Side-chain replacements in a minibinder against a Saccharothrix DUF4440 protein

The target is a DUF4440 domain-containing protein from Saccharothrix.

Target sequence: MIARTPEELPALFAEAFNEGDPSGLHEPGARPDELDGHLELRDRMTVVTRKVITRGDLALLIVDWSIGDVTGTATDVARRGPDGGWRYAIDNPSGVA

Starting minibinder sequence: QSFLESLYLMMEVIKELLKDPKTDKKDKEILKEVLKQSKKPYKFYKKYKRKGVSNKEAYKNIEEYYKAFSKKLEKILKKQ

Structure prediction before any mutation:
Amino acid sequence: MIARTPEELPALFAEAFNEGDPSGLHEPGARPDELDGHLELRDRMTVVTRKVITRGDLALLIVDWSIGDVTGTATDVARRGPDGGWRYAIDNPSGVA
Amino acid sequence: QSFLESLYLMMEVIKELLKDPKTDKKDKEILKEVLKQSKKPYKFYKKYKRKGVSNKEAYKNIEEYYKAFSKKLEKILKKQ
Repeated sequence: MIARTPEELPALFAEAFNEGDPSGLHEPGARPDELDGHLELRDRMTVVTRKVITRGDLALLIVDWSIGDVTGTATDVARRGPDGGWRYAIDNPSGVA
Repeated sequence: QSFLESLYLMMEVIKELLKDPKTDKKDKEILKEVLKQSKKPYKFYKKYKRKGVSNKEAYKNIEEYYKAFSKKLEKILKKQ
């Protein structure tokens, strides 16, 4: 599963999350500590992308997410790799927090 | 990737985007607000991390900043 644009990355991540394996959509070392806890909620993730600011191989993403009754606004950075695939380089599910 | 690492790296990316002449005015407004709202939680969390407090405890003490930021961001995005 590869995102070819930064705009499609949140939806692809939610799809992978809902299948139980979001691996491959983060750069090595970018997996947030919170992700295992979110997976343990055992509910579906939905996302609404509020803003994407893209400059070259970097993009800032602001994404509203929900997993059942648990919600948040992520402020993420994605990066295009050598294979042309966009991956989360920074996954901050609590916004600026 | 820990919360502190994520926040620090995001702030550095935002600073670079703000320097980029291709970044238009409305994008700069959003970036400046994210950066502004990140500075105090970053300093606060870093202080707690140095003192050995858990990530959960550090986050709890800055939760009100997160809630206020989310509301302010909502207003900025609706103006677009």

All structures and binding effects described here are computed, and it would take experiments to confirm them.

Variant 1 makes the replacements Q37V, E74D and L77H in the starting binder, and computed binding goes down. Originally, E74 in the binder's third helix forms a salt bridge with target R50 and L77 rests against the same arginine, while Q37 in the second helix has no stable partner. The variant cannot be placed reliably on the target, so disruption around R50 is only a possible cause. The starting design remains the running best.

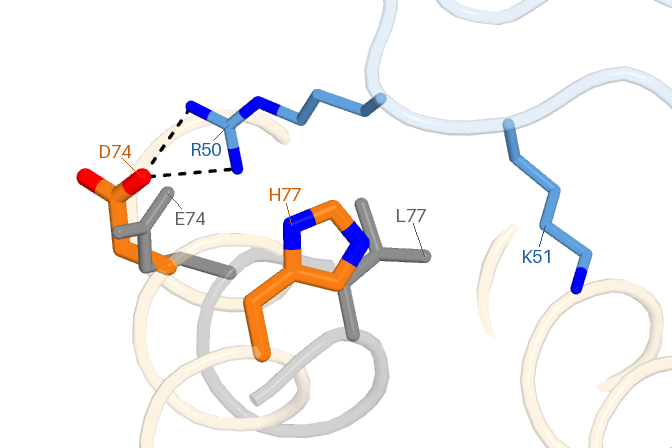
Binder L77H and E74D beside target R50 and K51, with old side chains in gray, new ones in orange and target residues in blue. Throughout, dashed lines are the polar contacts of just the one model drawn; the description keeps to bonds found in a majority of the models.

Variant 2 combines L31I, Q37K and E74T and is predicted to bind far worse. In the running best, L31 of the second helix lies against target I53. Threonine cannot reproduce the salt bridge from E74 to target R50, and both it and isoleucine are beta-branched, which can be awkward in a helix. No dependable complex emerges to show which replacement matters.

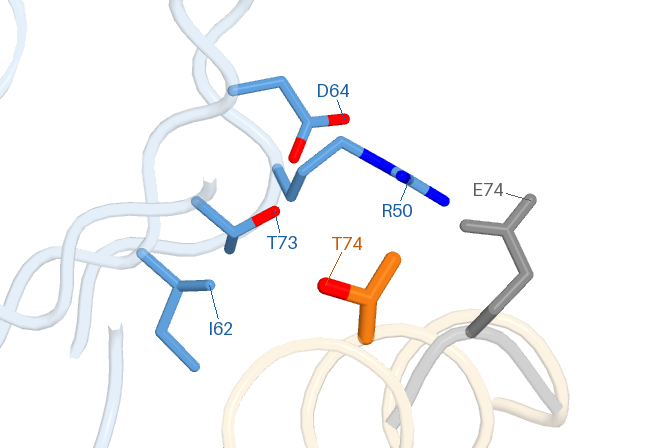
Binder E74T, overlaid on the earlier pose, near target R50, I62, D64 and T73.

With Q1M and F69Y, variant 3 leaves computed binding about the same. At the binder's N-terminus, M1 keeps the backbone hydrogen bond to target R31 but loses the contacts Q1 makes with target A30, D33 and A89. In the third helix, Y69 still meets target V96 and adds contact with G95 and a hydrogen bond to T75. Binder P41 also reaches V96. Gains and losses may cancel, and neither replacement is kept.

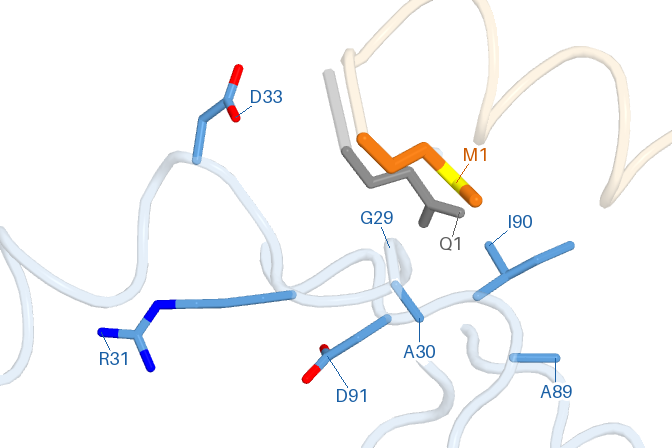
Binder Q1M among target A30, R31, D33 and A89.

Variant 4 carries S70T, L73Y and E74V, and the predicted effect is negative. All three lie in the third helix, where S70 grazes target T73, L73 sits against target I62 and E74 pairs with target R50. The new binding mode is uncertain, but tyrosine may be too bulky for the place leucine occupies.

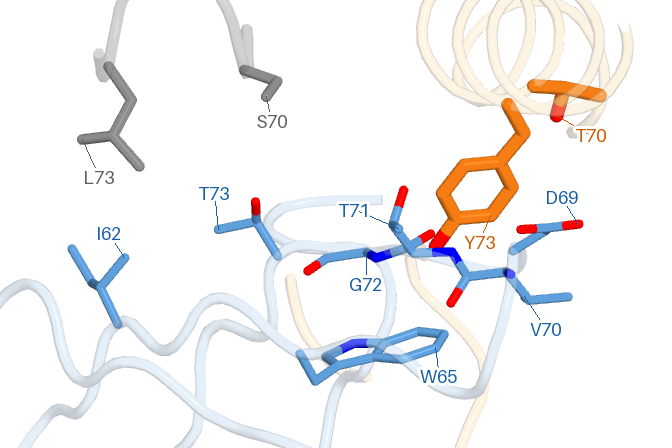
Binder L73Y and S70T, overlaid on the earlier pose, near target I62, W65 and T73.

Variant 5 introduces S2F, T23K and E74Y, with little change in predicted binding. Like the serine before it, F2 only brushes the target. In the loop after the first helix, K23 trades a hydrogen bond to target R55 for contact with target I53 and a bond to the T54 backbone. Y74 gives up the salt bridge to target R50, which therefore seems dispensable here. Added hydrophobic contacts from binder M10 and V13 may offset this and losses near the N-terminus. The running best is unchanged.

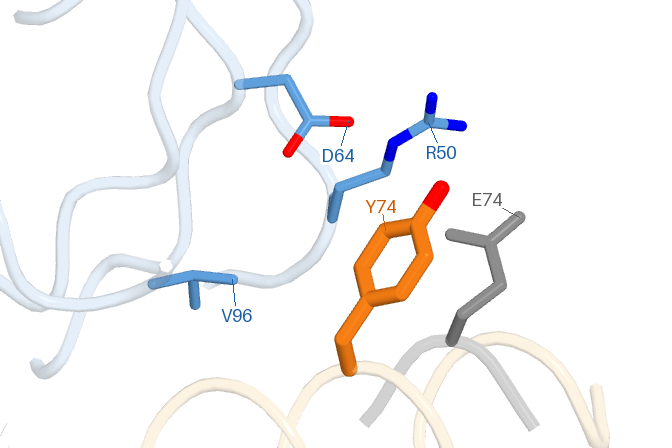
Binder E74Y with target R50, D64 and V96.

Computed binding goes down in variant 6, which has Q1M, F3V and S70V. Beforehand, Q1 hydrogen-bonds to the target backbone, F3 at the start of the first helix touches target A97, and S70 lies at the edge of target T73. Valine could shorten the reach of position 3 or fit poorly at 70, but there is no trustworthy pose to distinguish these possibilities.

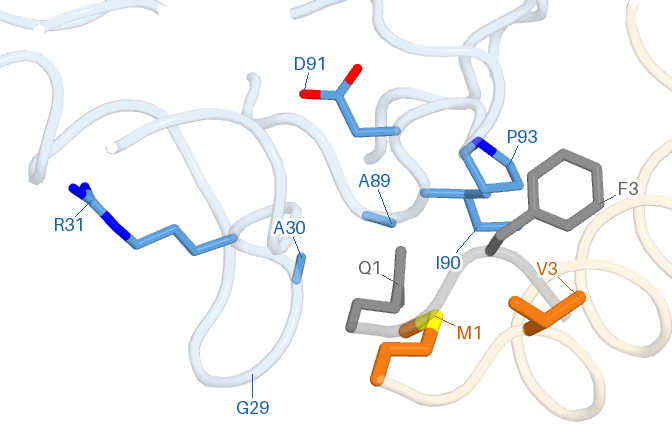
Binder Q1M and F3V near target A30, R31, A89 and P93.

Variant 7 brings together M10W, Y59R and F69I, and the predicted effect is strongly negative. In the running best, M10 of the first helix lies on target T75, while Y59 and F69 of the third helix meet target A97 and V96, respectively. Tryptophan may crowd the target's strands, and arginine puts a charge beside a nonpolar residue. Both ideas are inferences, since the variant finds no well-defined position.

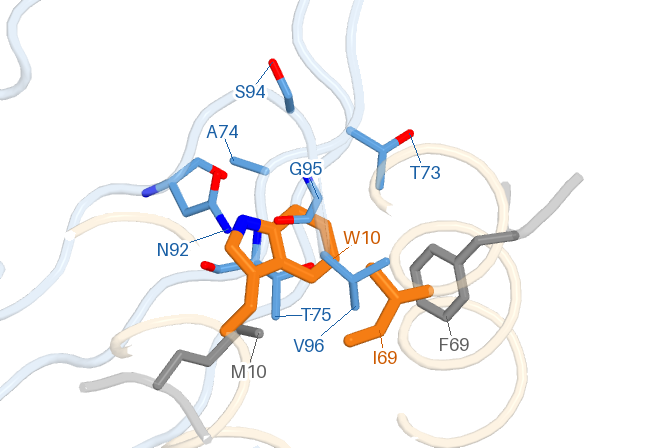
Binder M10W and F69I, overlaid on the earlier pose, near target T75, N92 and V96.

Variant 8, with S2Y, I30L and Y66L, is predicted to bind worse. The original S2 skims target D33, I30 in the second helix leans on target K51, and Y66 in the third covers target V96. The new contacts cannot be assigned with confidence, and the old ones do not single out a cause.

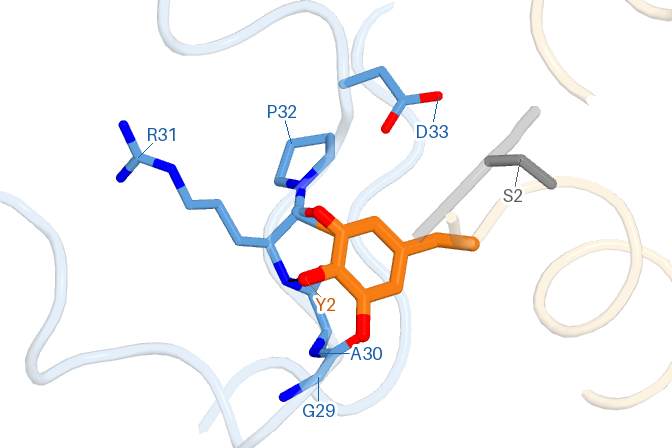
Binder S2Y beside the target loop from G29 to D33.

In variant 9, S6V, I30M and L73M send computed binding sharply down. S6 in the first helix sits just within reach of target I90, D91 and N92, where a branched side chain might not fit. I30 and L73 contact target K51 and I62, respectively, and flexible methionines might hold those surfaces less firmly. The modelled complex is too uncertain to check either idea.

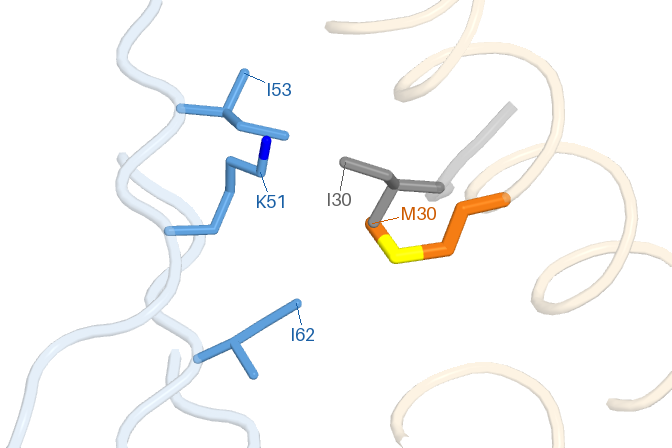
Binder I30M with target K51, I53 and I62.

Variant 10 makes S2V, F3P and L73A, with a negative predicted effect. Proline removes the ring that meets target A97 and constrains the start of the first helix, while alanine removes most of the side chain that reaches target I62. Lost hydrophobic contact is a plausible explanation, though no reliable pose supports it.

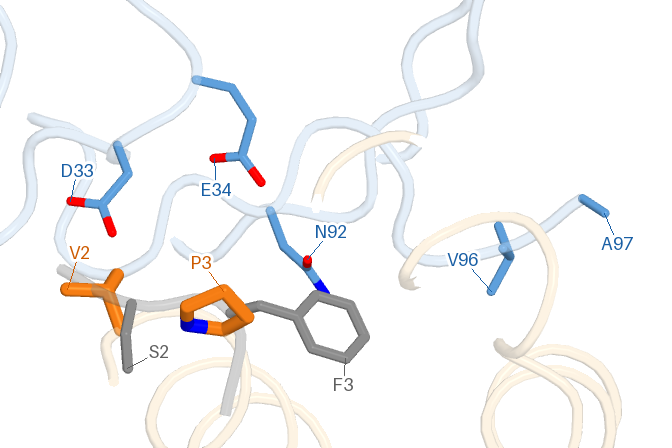
Binder F3P and S2V near target D33, E34, V96 and A97.

Variant 11 pairs T23Q with L77E and is predicted to bind about as well as the running best. Q23 loses the hydrogen bond to target R55. E77 only grazes target R50 and K51, forming no salt bridge in place of leucine's packing. Binder Q1 also loses contacts, while binder L17 picks up target L58. These changes do not readily explain the neutral result, and the pair is not kept.

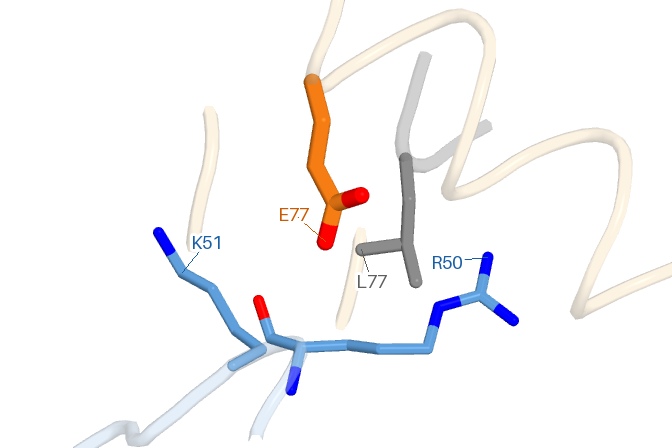
Binder L77E beside target R50 and K51.

For variant 12, L7F with L73A, computed binding goes down. L7 in the first helix originally has only marginal contact with target N92, and the variant's own placement is unresolved. As in variant 10, alanine at 73 may leave target I62 uncovered, although the larger F7 could also contribute.

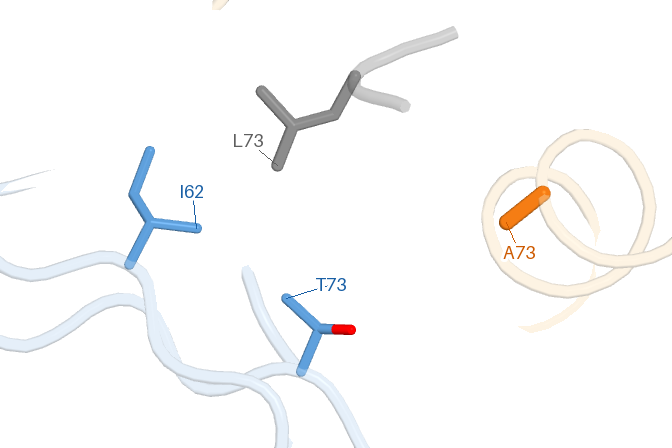
Binder L73A, overlaid on the earlier pose, near target I62 and T73.

Variant 13 pairs Y66L with F69M, and computed binding goes up by a large margin. Both aromatic residues originally press on target V96. Now L66 meets target S94, and M69 lightly touches target T75. Elsewhere, binder Y59, K67 and L77 gain contacts with target G95, V96 and K51, respectively, and binder K26 no longer sits near the like charge of K51. Binder F3 loses target A97, and binder L73 loses target I62.

The slimmer side chains may let the third helix settle more comfortably along the target's C-terminal loop. Neither can be credited alone, and Y66L also appears in the unfavorable variant 8. Both are carried forward in the new running best.

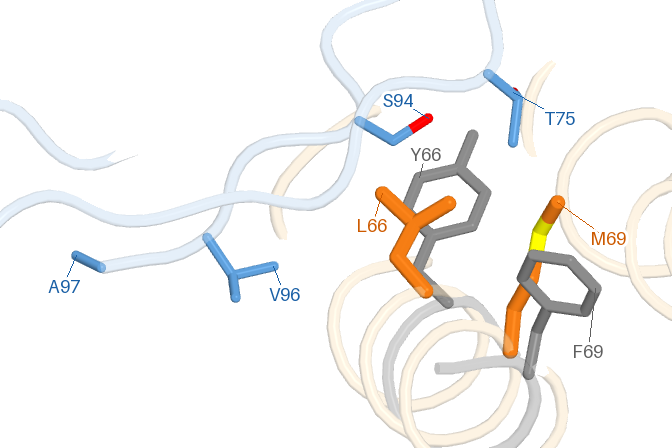
Binder Y66L and F69M with target T75, S94, V96 and A97.

Variant 14 adds Q1M, I30T and Q37Y, and the predicted effect is positive. Unlike in variant 3, M1 retains the contact with target A30 and the backbone pairing with R31 and D33, and it adds a further hydrogen bond to D33. T30 stays on target I53 but lets go of K51, and position 37 still has no lasting partner.

Binder S6 now meets target N92, and binder K22 and S70 gain backbone hydrogen bonds with target R55 and R50, respectively, while binder L77 loses target I62. The added hydrogen bonds may account for the gain, which would make the side chains' role largely indirect. This variant becomes the running best.

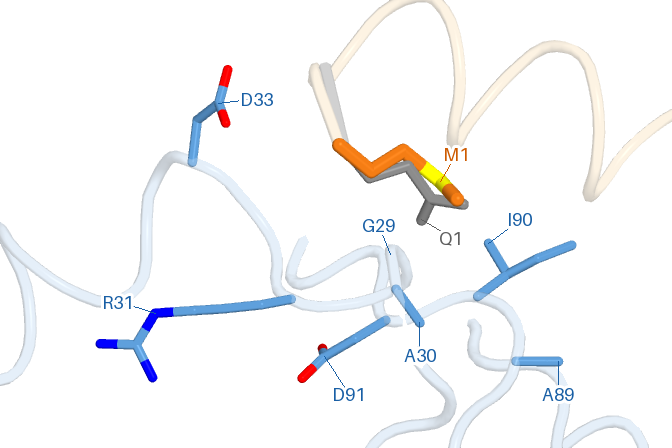
Binder Q1M with target A30, R31, D33 and D91.

Variant 15 carries M10Y and E63N and is predicted to bind far worse. Where M10 touches target T75, Y10 hydrogen-bonds to it and also spreads over target L60, V77 and I90. Position 63 in the third helix has no stable contact either way. Meanwhile, binder M1 loses its hold on target A30, R31 and D33. The rigid ring may make its local contacts at the cost of displacing the N-terminus.

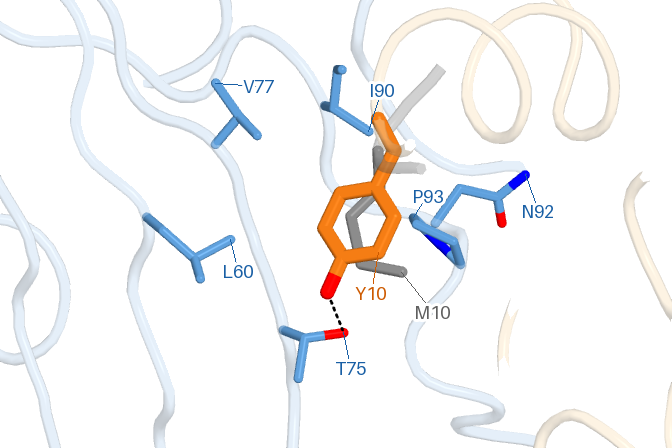
Binder M10Y among target L60, T75, V77 and I90.

With F3L, Y59Q and Q80S, variant 16 has a strongly negative predicted effect. In the running best, F3 is only marginally involved, but Y59 lies against target S94 and G95 and hydrogen-bonds to their backbone, and the terminal Q80 bonds to target K51. Removing the ring at 59 and shortening residue 80 could loosen both ends of the third helix, though the variant yields no dependable pose.

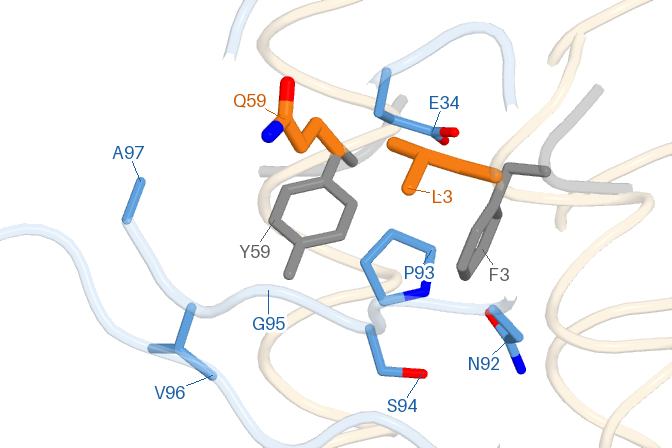
Binder Y59Q and F3L, overlaid on the earlier pose, near target E34, N92, S94 and G95.

Variant 17 makes M10I, E63Y and Q80S, and computed binding goes down steeply. I10 keeps target T75 and adds D76, V77 and I90, while Y63 finds no steady partner and S80 loses the bond to target K51. Binder T23 gains a bond to target R55, but binder K22, T30 and S70 lose contacts with target R55, I53 and R50, respectively. Again, broader contact at position 10 accompanies losses elsewhere, suggesting that methionine's flexible, unbranched shape better suits the overall fit.

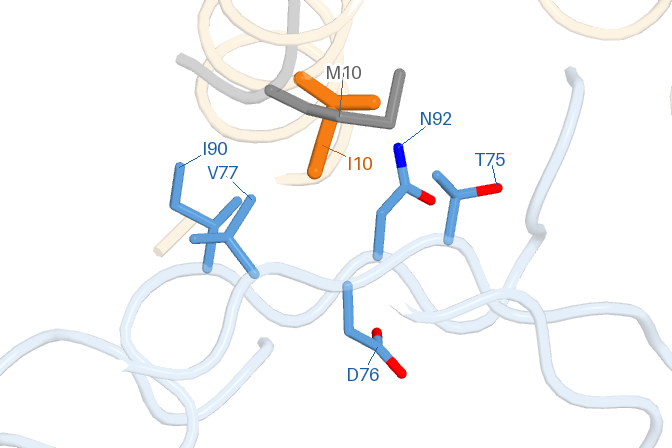
Binder M10I among target T75, D76, V77 and I90.

Variant 18 combines S6K, L9F and V34G and is predicted to bind much worse. Beforehand, S6 and L9 in the first helix meet target N92 and I90, and V34 in the second meets target T75. Lysine and phenylalanine may overfill their sites, while glycine removes a contacting side chain and tends to destabilize helices. With the binding mode unresolved, these remain possibilities.

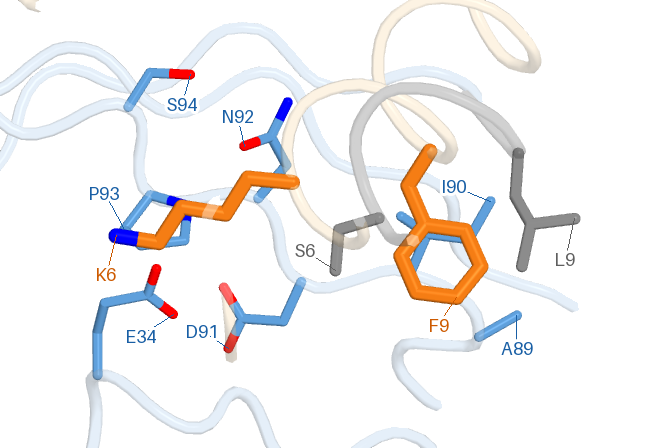
Binder L9F and S6K, overlaid on the earlier pose, near target I90, D91 and N92.

Variant 19 introduces Y59F, L66Y and E74D, and computed binding goes up. Lacking the hydroxyl, F59 gives up the bonds to target S94 and G95 and rests on target E34 and V96 instead. The restored Y66 keeps leucine's contact with target S94. D74 forms a salt bridge with target R50, which E74 only brushes in the running best.

Binder T23 and D27 gain a hydrogen bond and a salt bridge with target R55, while binder K22 stops packing there and binder S70 loses a bond to target T73. Better charge pairing may explain the gain, but E74D also occurs in the unfavorable variant 1, so context probably matters. All three replacements are kept.

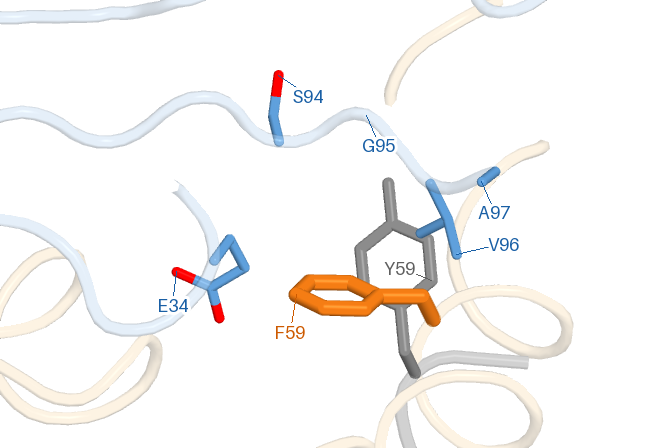
Binder Y59F with target E34, S94, G95, V96 and A97.

Variant 19 is the best design overall and is predicted to bind far better than the start. It differs from it by Q1M, I30T, Q37Y, Y59F, F69M and E74D.

Final sequence: MSFLESLYLMMEVIKELLKDPKTDKKDKETLKEVLKYSKKPYKFYKKYKRKGVSNKEAFKNIEEYYKAMSKKLDKILKKQ

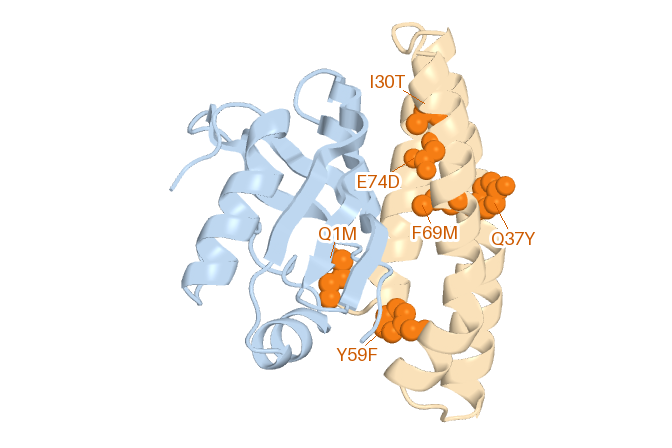
The whole final complex, with the target in pale blue, the binder in pale orange and side chains that differ from the start as orange spheres.

The predictions favor a binder that covers the target's strands and nearby I90 with aliphatic side chains. Binder L9, M10, V13, I14, L31, V34, M69 and L73 together cover target I53, L60, I62, T75, V77 and I90. Methionine at 10 and leucine at 73 look worth preserving, since every variant replacing either is predicted to bind worse, though always alongside other replacements.

The target's basic R50, K51 and R55 appear to favor acidic residues at binder positions 27 and 74, hydrogen-bonding residues at 23, 70 and 80, and leucines at 17 and 77 to lie along their long side chains. Near the target's C-terminal loop, the favored combination is aromatic residues at binder 59 and 66 with a flexible methionine at 69. The binder's N-terminus holds target R31 and D33 mainly through its backbone.

The predictions argue against bulky or branched residues at binder position 10, larger residues at 6 and 70, and arginine or glutamine at 59, although none of these is tested alone. Extra contact at one position appears to be a poor trade when it costs the hydrogen bonds and packing around the rest of the interface.